Target, an ExbD/TolR family protein from Pseudomonadota (possibly a single domain): PPPSTNPPDKDPVVHTVVIDFDGTIYWDNDALPNQAAVDAKMVEIGALPVADQPEVHIKPNKLVDYGAVAAVMASAQRNSVKKMGMVGNEQYV

Starting binder, an antibody Fv: VH: EVQLQQSGAELVRPGASVKLSCTTSGFTITDIALHWVKQRPEQGLEWIGRLVARAGVTKYDPKFQGKATITVDTSSNTAYLHLSSLTSEDTAVYYCDGFIPSDDIRYWGPGTSVTVSS VL: DIVMTQSPSSLTVTTGEKVTMTCKSSQSLYVSYLKKNYLTWYQQKPGQSPKLLIYWASTRESGVPDRFTGSGSGTDFTLSISGVQAEDLAVYYCQNVYSLPETFGAGTKLELK

Modelled complex:
Amino acid sequence: PPPSTNPPDKDPVVHTVVIDFDGTIYWDNDALPNQAAVDAKMVEIGALPVADQPEVHIKPNKLVDYGAVAAVMASAQRNSVKKMGMVGNEQYV
Amino acid sequence: EVQLQQSGAELVRPGASVKLSCTTSGFTITDIALHWVKQRPEQGLEWIGRLVARAGVTKYDPKFQGKATITVDTSSNTAYLHLSSLTSEDTAVYYCDGFIPSDDIRYWGPGTSVTVSS
Amino acid sequence: DIVMTQSPSSLTVTTGEKVTMTCKSSQSLYVSYLKKNYLTWYQQKPGQSPKLLIYWASTRESGVPDRFTGSGSGTDFTLSISGVQAEDLAVYYCQNVYSLPETFGAGTKLELK
Repeated sequence: PPPSTNPPDKDPVVHTVVIDFDGTIYWDNDALPNQAAVDAKMVEIGALPVADQPEVHIKPNKLVDYGAVAAVMASAQRNSVKKMGMVGNEQYV
Repeated sequence: EVQLQQSGAELVRPGASVKLSCTTSGFTITDIALHWVKQRPEQGLEWIGRLVARAGVTKYDPKFQGKATITVDTSSNTAYLHLSSLTSEDTAVYYCDGFIPSDDIRYWGPGTSVTVSS
Repeated sequence: DIVMTQSPSSLTVTTGEKVTMTCKSSQSLYVSYLKKNYLTWYQQKPGQSPKLLIYWASTRESGVPDRFTGSGSGTDFTLSISGVQAEDLAVYYCQNVYSLPETFGAGTKLELK
């Protein structure tokens, strides 16, 4: 996750997005039914001022199709999610 | 083409409640963060609170906790500001503004004047 | 809550002069990995709603004349108007857009002699 210029007053909120081998998206362990549900989560985050945004940690299965990962990342970028990163793949950030 | 439309002026008595509306056109209310701002006569701007309509999530300045409630009807692209237990301190112009995250753009409504008098 | 302090409270100037006003936040509004300051300036003319003037501390909104310049970083911000014109008579507000609540400064009123 990107570093902050201000020390946090509280622990950061983190959302974990698991992208399973079949493309299924789990948001904090809850399966999301489709891409529209992913987009809704991203809009909610992007509507927050930068300091209040949670961190979004993306954990793709090593066997997942790249298209599924790309769709999630594009949604976050399109909706101005500012604190997004790949877990275990920091060299890609 | 993007506009915020606000309800007309209100003249109300102390102790009453009022419900102000803000309607989006040119985009859907679920794509924005909608904020309410108060401006007393000849005074500055005060942030009241914010709604993320897609999630139904609100946040208020503590000064307005218990005074202001923000709700939304997404089917009509309309957000509401409910003000309760009105006093003369509530006499003000109330603005809505819409923040579109993807564009980093804010659109302000024209304001609704509320006058509390006996 | 982030406190926004504007000074001066009012300015009286002659057309054509340069005007400078300040906005100070009680904590930094700068995000280093985005290289942006989350501060917005508004112009409010009498009887009108606030008009977005400058966002990210230094980026002019579309249609805003280039005589308006926003500068500063962190906690100290400046709005300058080079060659003030009659239509610039307004109250100018800064707003914290870094975190909730998105607090405003008290404003700087610009008047002409």

The site lay around a largely nonpolar stretch of the target, where helical V43, A47, V50 and A51 flanked loop residues L48 and P49. Nearby were a more polar helix and loop running from Q77 to K83, and strands carrying E55, H57 and M84. In the starting design, heavy-chain A33, V52 and P101 gathered around target A47. Light-chain V31, Y38 and Y98 met target V50, light-chain L100 and E102 met target P49, and light-chain L34 met target K82.

All structures and effects on binding described here were computed, and none was measured in a laboratory. Numbering is sequential along each chain.

Light-chain Y33W + E61H was a predicted improvement in binding over the starting design. In CDR-L1, Y33 had only grazed target V50, K82 and K83, whereas W33 rested against K83, plausibly because its larger ring could cover more of the lysine's aliphatic stem. Position 61 made no stable contact as either residue, and heavy-chain V52 lost touch with target A47. The tryptophan was the likelier contributor, although it was not tested alone. Both changes were carried forward.

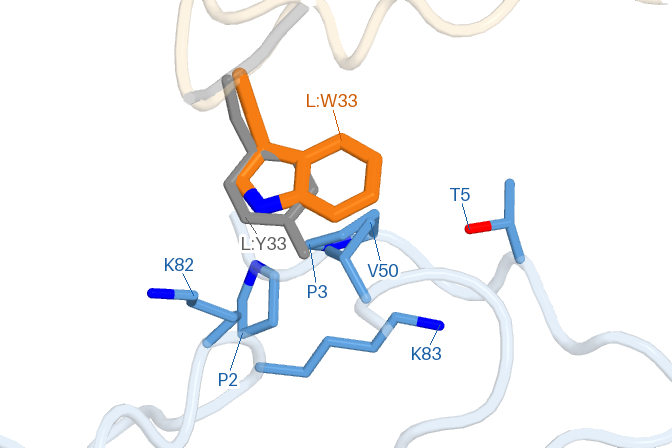
Light-chain Y33W near target V50, K82 and K83, with the old side chain in gray, the new one in orange and target residues in blue. In every panel, a dashed line is a polar contact in that particular model; the text goes by what most predictions agree on, which may be fewer bonds.

The heavy-chain P101G + light-chain W33Y variant lost predicted affinity relative to the best design so far. In CDR-H3, G101 kept the backbone hydrogen bond to target S80 but gave up the proline's contacts with target G46 and N79. The restored tyrosine still reached target K83, while heavy-chain A55 and F99 lost their contacts with target E44 and A47. A more flexible loop, a smaller aromatic ring or both could have been responsible.

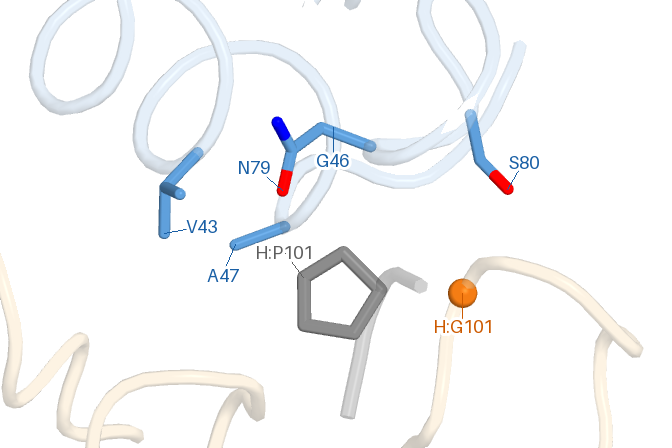
Heavy-chain P101G near target G46, A47, N79 and S80.

Predicted affinity for the light-chain L34M variant went down. Leucine and methionine both lay against target K82, so the contacts did not explain the loss, and leucine was retained.

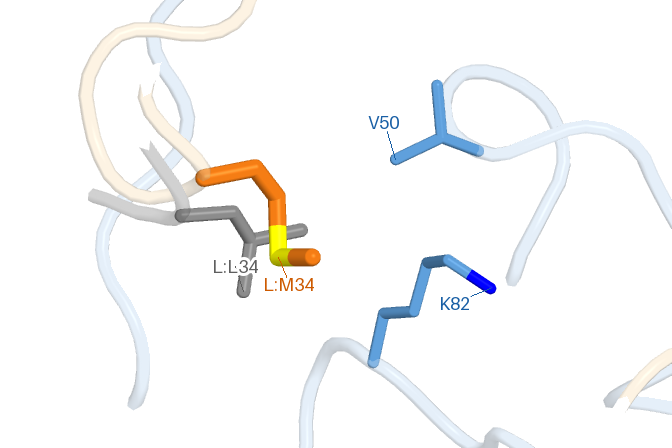
Light-chain L34M near target V50 and K82.

With light-chain Y38F, the complex was likely much looser than with the best design so far. Y38 had sat against target V50 from CDR-L1, and the variant could not be placed on the target with confidence. Only a hydroxyl group had been removed, which suggested that this group mattered, although no hydrogen bond from it to the target had been seen.

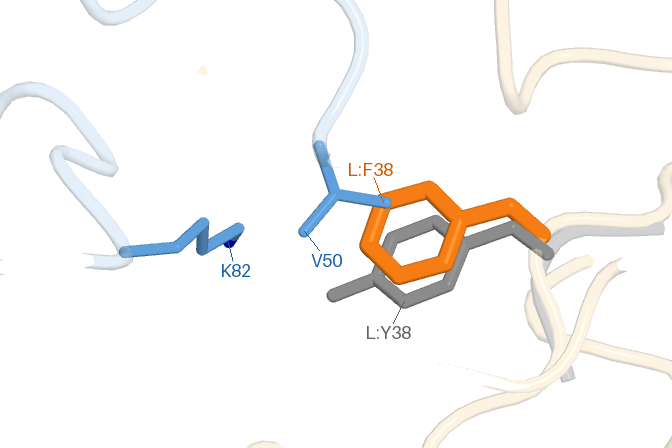
Light-chain Y38F near target V50 and K82, in an overlay of the two designs.

The light-chain L100N change was predicted to be neutral for binding. Like leucine, asparagine at this CDR-L3 position touched target P49 and hydrogen-bonded through its backbone to target D52, and heavy-chain V52 regained target A47. A backbone bond needs no particular side chain, which may explain the tolerance. The change was not adopted.

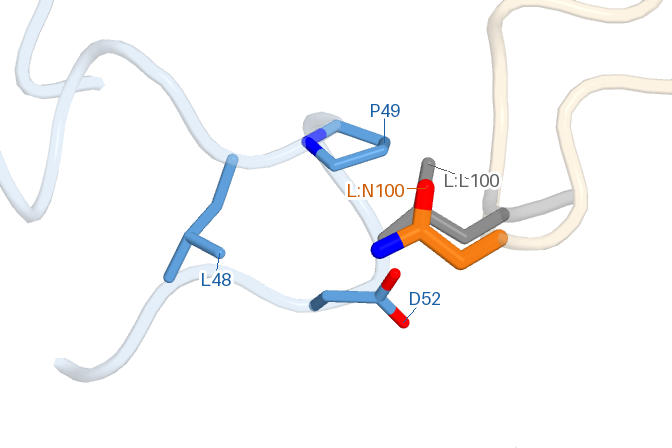
Light-chain L100N near target L48, P49 and D52.

In terms of predicted binding, light-chain Y38R + S99N + L100T was a large step backward. The original residues had covered target V50, brushed P49, A51 and D52, and anchored the backbone to D52, respectively. No reliable binding mode emerged for the variant. Given the result for Y38F, losing the tyrosine was a plausible cause, but the other changes could not be excluded.

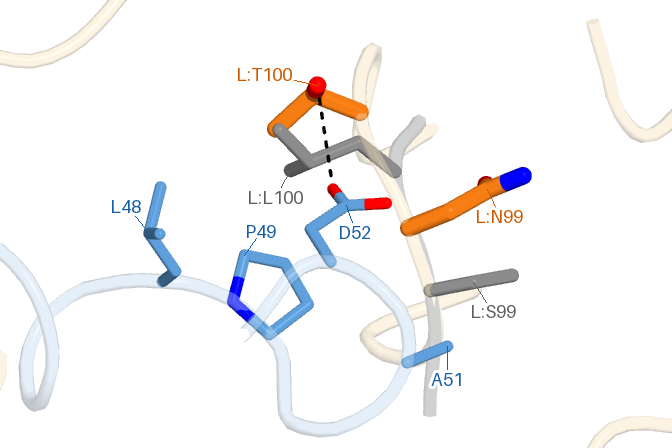
Light-chain S99N and L100T near target P49, A51 and D52.

The heavy-chain F99E + D103N + light-chain L34M variant gained predicted affinity. E99 gave up the phenylalanine's contact with target A47, position 103 had no lasting contact before or after, and M34 stayed against target K82. The binder shifted, however. In CDR-H2, heavy-chain R50 now hydrogen-bonded to the backbone of target A47, R54 hydrogen-bonded to target N79, and V57 settled against A47. Contacts from heavy-chain A33, R54 and A55 to target A47, A40 and E44, respectively, were lost.

Because L34M alone had been unfavorable, the CDR-H3 changes or the combination probably produced the gain, perhaps by reseating the binder. All three changes were carried forward.

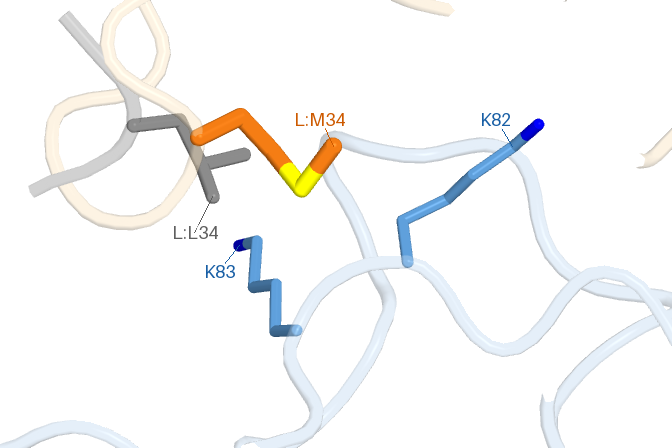
Light-chain L34M near target K82 and K83, in an overlay of the two designs.

Predicted affinity fell sharply for heavy-chain A55G + light-chain V31I + S99T. I31 added target K83 to the valine's contact with V50, while positions 55 and 99 remained at the fringe of the interface. Heavy-chain R54, however, lost both its contact with target V43 and its hydrogen bond to N79. A glycine beside R54 may have loosened CDR-H2, although no variant tested that alone.

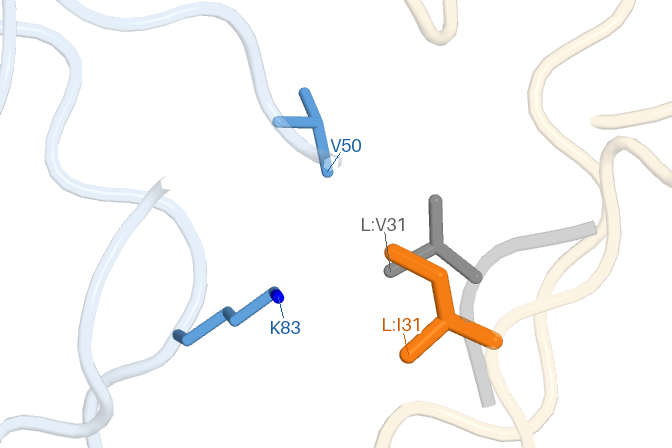
Light-chain V31I near target V50 and K83.

The complex bearing light-chain Y38R + Y98H was likely far looser than that of the best design so far. Y38 had met target V50, and Y98 had lain against target A51 with a hydrogen bond between their backbones. The variant bound in a different orientation, with H98 making no stable contact and R38 close to the like charge of target K62. These more polar side chains probably suited the nonpolar V50 and A51 patch poorly.

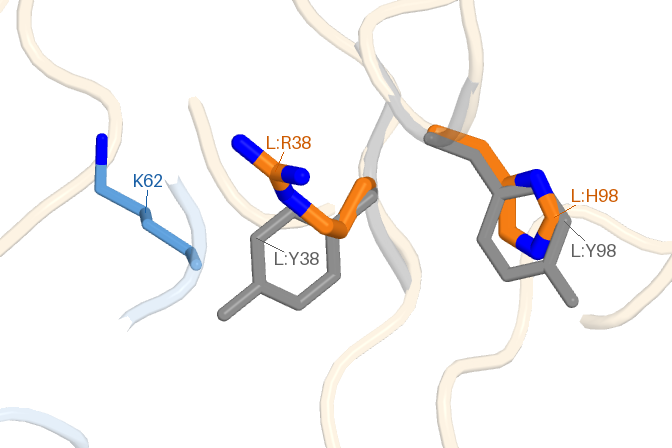
Light-chain Y38R and Y98H with target K62, in an overlay of the two designs.

Heavy-chain R50M + V52Q + light-chain W33Q was predicted to be strongly destabilizing for binding. M50 could not replace the arginine's hydrogen bond to the backbone of target A47, although Q52 still touched that residue. W33 had by this stage spread across target E55, H57, K83 and M84, hydrogen-bonding to the M84 backbone. Q33 kept the K83 contact and formed a hydrogen bond to E55, which apparently did not offset the combined losses.

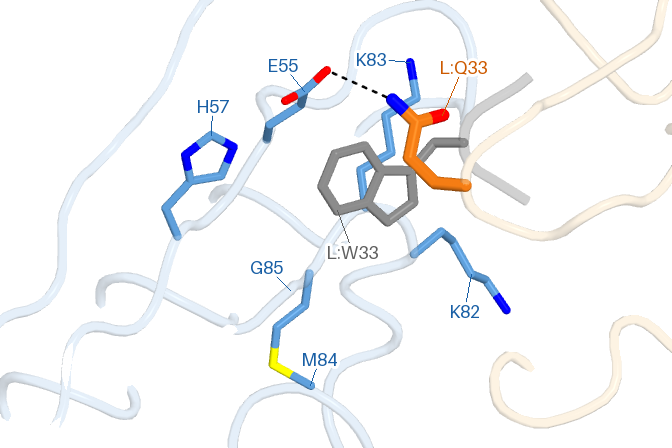
Light-chain W33Q near target E55, H57, K83 and M84.

Heavy-chain P101L was an improvement in predicted binding over the best design so far. Both residues lay against target S80, but the backbone hydrogen bond moved from target K82 to S80, and heavy-chain R54 gained a hydrogen bond to the backbone of target R78. Leucine may have freed the loop from proline's constraint while still supplying nonpolar bulk, which glycine had lacked. The change was carried forward.

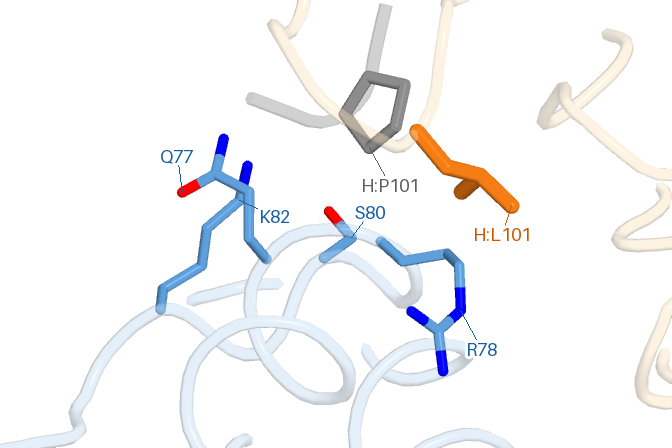
Heavy-chain P101L near target Q77, R78, S80 and K82.

The heavy-chain S102R + D104R + light-chain L100M variant lost much of its predicted affinity. S102 had made a backbone hydrogen bond to target Q77, D104 a salt bridge to target K82, and L100 a contact with target P49. The variant's position on the target was uncertain. Charge repulsion was a reasonable explanation, since the arginines replaced a favorable ion pair with positive charge near target R78 and K82.

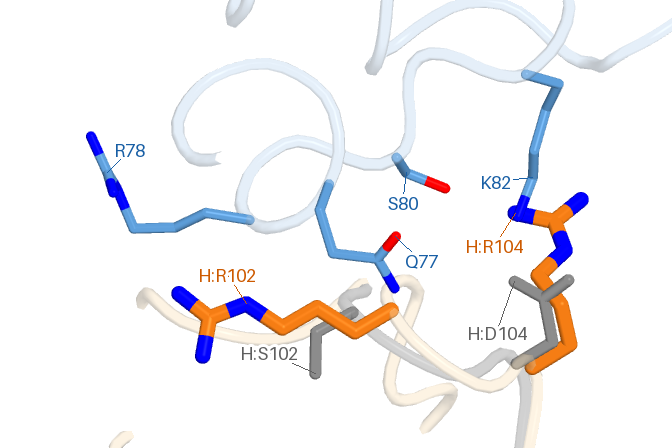
Heavy-chain S102R and D104R near target Q77, R78, S80 and K82, in an overlay of the two designs.

Predicted affinity for the heavy-chain I32Y variant stayed about the same. Neither residue at this CDR-H1 position engaged the target consistently, so the added ring presumably had nothing to rest on. Isoleucine was retained.

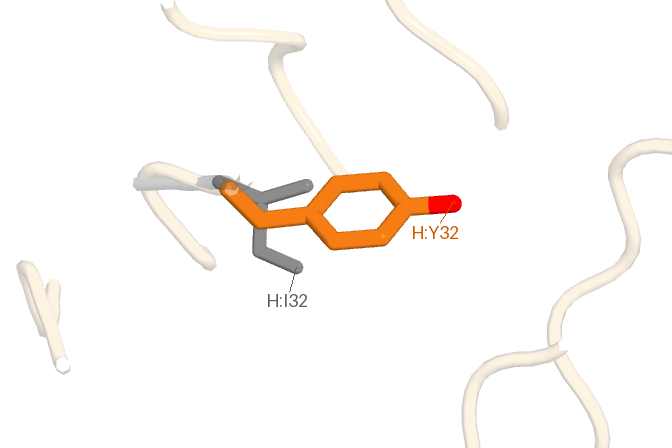
Heavy-chain I32Y, with no target residue close enough to be drawn.

With light-chain Q27N, the complex was likely no different in strength from that of the best design so far. This CDR-L1 position lay near the target's N-terminal segment, but neither amide side chain held a contact there. Glutamine was retained.

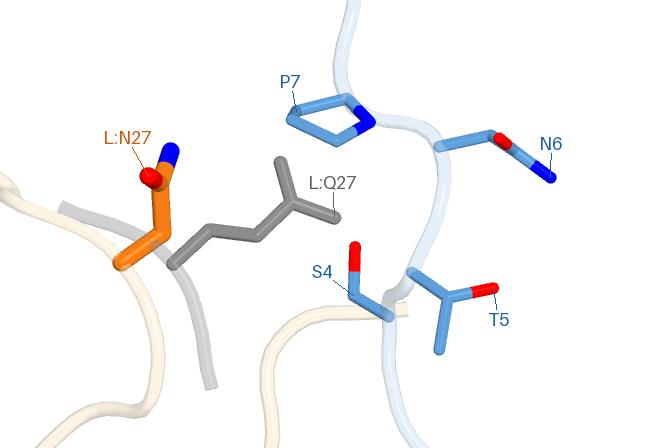
Light-chain Q27N near target S4, T5, N6 and P7.

Heavy-chain R50Y + light-chain W33K + M34Q was predicted to destabilize binding severely. Y50 exchanged the hydrogen bond to target A47 for contact with P49 and a hydrogen bond to D52. K33 touched only target M84, where tryptophan had covered E55, H57, K83, M84, G85 and V87, while Q34 remained against target K82.

The binder shifted and formed new contacts, including a salt bridge from heavy-chain K59 to target D52. However, heavy-chain V52 left target A47, and R54 lost target V43 and R78. The new interactions appeared to be a poor trade for those surrendered.

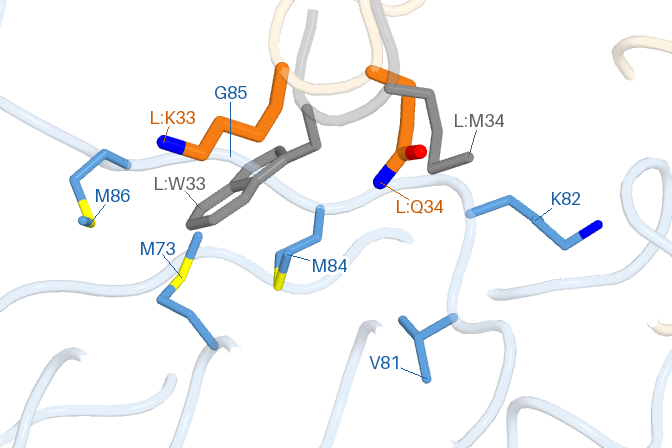
Light-chain W33K and M34Q near target K82, M84 and G85, in an overlay of the two designs.

For predicted binding, heavy-chain R50Y + light-chain Q27V was a step backward. Y50 again met target P49 and D52 in place of the A47 backbone, and the binder adopted a different orientation. Position 27 made no stable contact and had tolerated asparagine, so the loss of the arginine was the more probable cause.

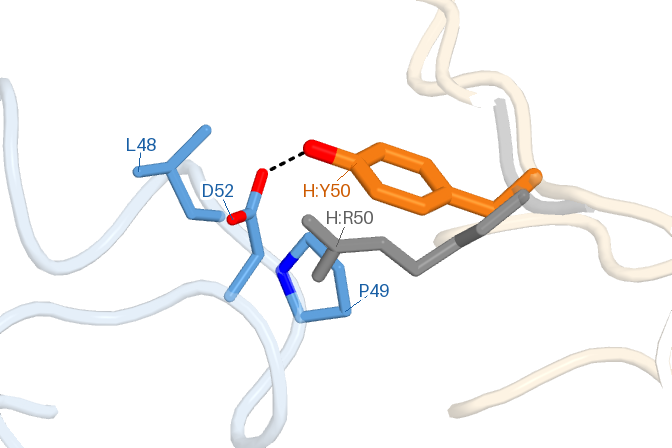
Heavy-chain R50Y near target L48, P49 and D52, in an overlay of the two designs.

The heavy-chain R54I + light-chain Y98L variant lost a great deal of predicted affinity. L98 preserved the tyrosine's contacts with target V50 and A51, including the backbone hydrogen bond. I54 still touched target V43 but could not hydrogen-bond to R78 or N79, and the binder shifted. This pointed to the arginine's polar tip as the larger loss, although the changes were not separated.

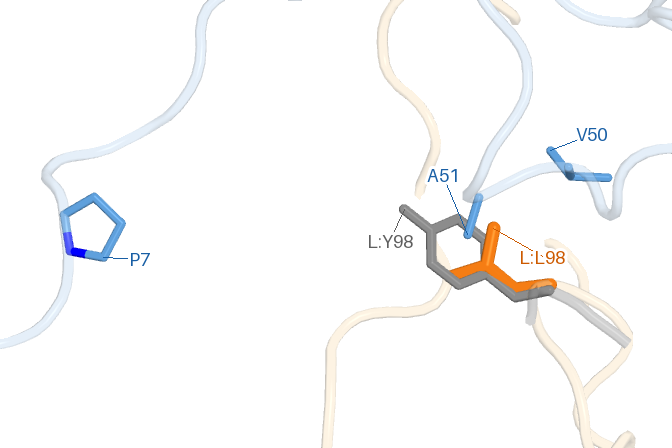
Light-chain Y98L near target P7, V50 and A51.

The best design overall was the one obtained with heavy-chain P101L. It carried heavy-chain F99E + P101L + D103N and light-chain Y33W + L34M + E61H. Its interface was modelled with confidence, and its predicted binding was far better than that of the starting design.

Final design: VH: EVQLQQSGAELVRPGASVKLSCTTSGFTITDIALHWVKQRPEQGLEWIGRLVARAGVTKYDPKFQGKATITVDTSSNTAYLHLSSLTSEDTAVYYCDGEILSNDIRYWGPGTSVTVSS VL: DIVMTQSPSSLTVTTGEKVTMTCKSSQSLYVSWMKKNYLTWYQQKPGQSPKLLIYWASTRHSGVPDRFTGSGSGTDFTLSISGVQAEDLAVYYCQNVYSLPETFGAGTKLELK

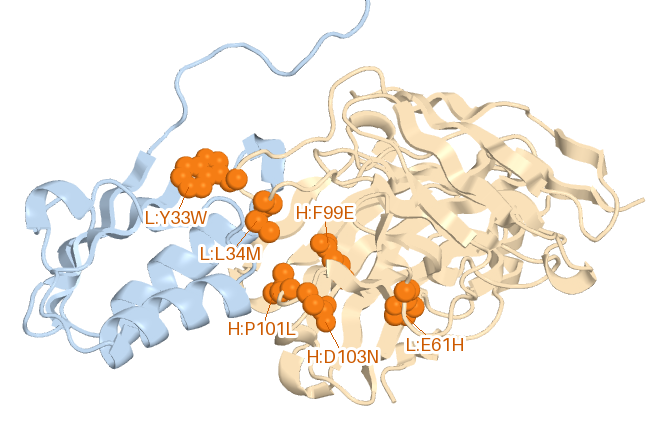
The whole final complex, with the target in pale blue, the binder in pale orange and side chains that differ from the start as orange spheres.

Taken together, the predictions favored nonpolar and aromatic cover over target A47 to A51, flanked by hydrogen bonds and complementary charge. Heavy-chain V52 and V57 covered target A47, while light-chain V31, Y38 and Y98 surrounded target V50 and A51. Position 38 appeared to need tyrosine itself, whereas light-chain position 100, beside target P49, accepted leucine or asparagine. The broad ring of light-chain W33 suited the target surface around H57, K83 and M84.

For the polar contacts, the predictions favored arginines at heavy-chain positions 50 and 54, reaching the target's A47 backbone and its R78 backbone and N79, respectively. They also favored leucine at heavy-chain position 101 against target S80, and an acidic residue at heavy-chain position 104 opposite target K82. Designs fared worse when they replaced light-chain Y38 or W33, removed either arginine, introduced glycine at heavy-chain position 55 or 101, or brought positive charge toward target R78 and K82. Of these liabilities, only the loss of Y38 was tested in isolation, so the others remained inferences from combined changes.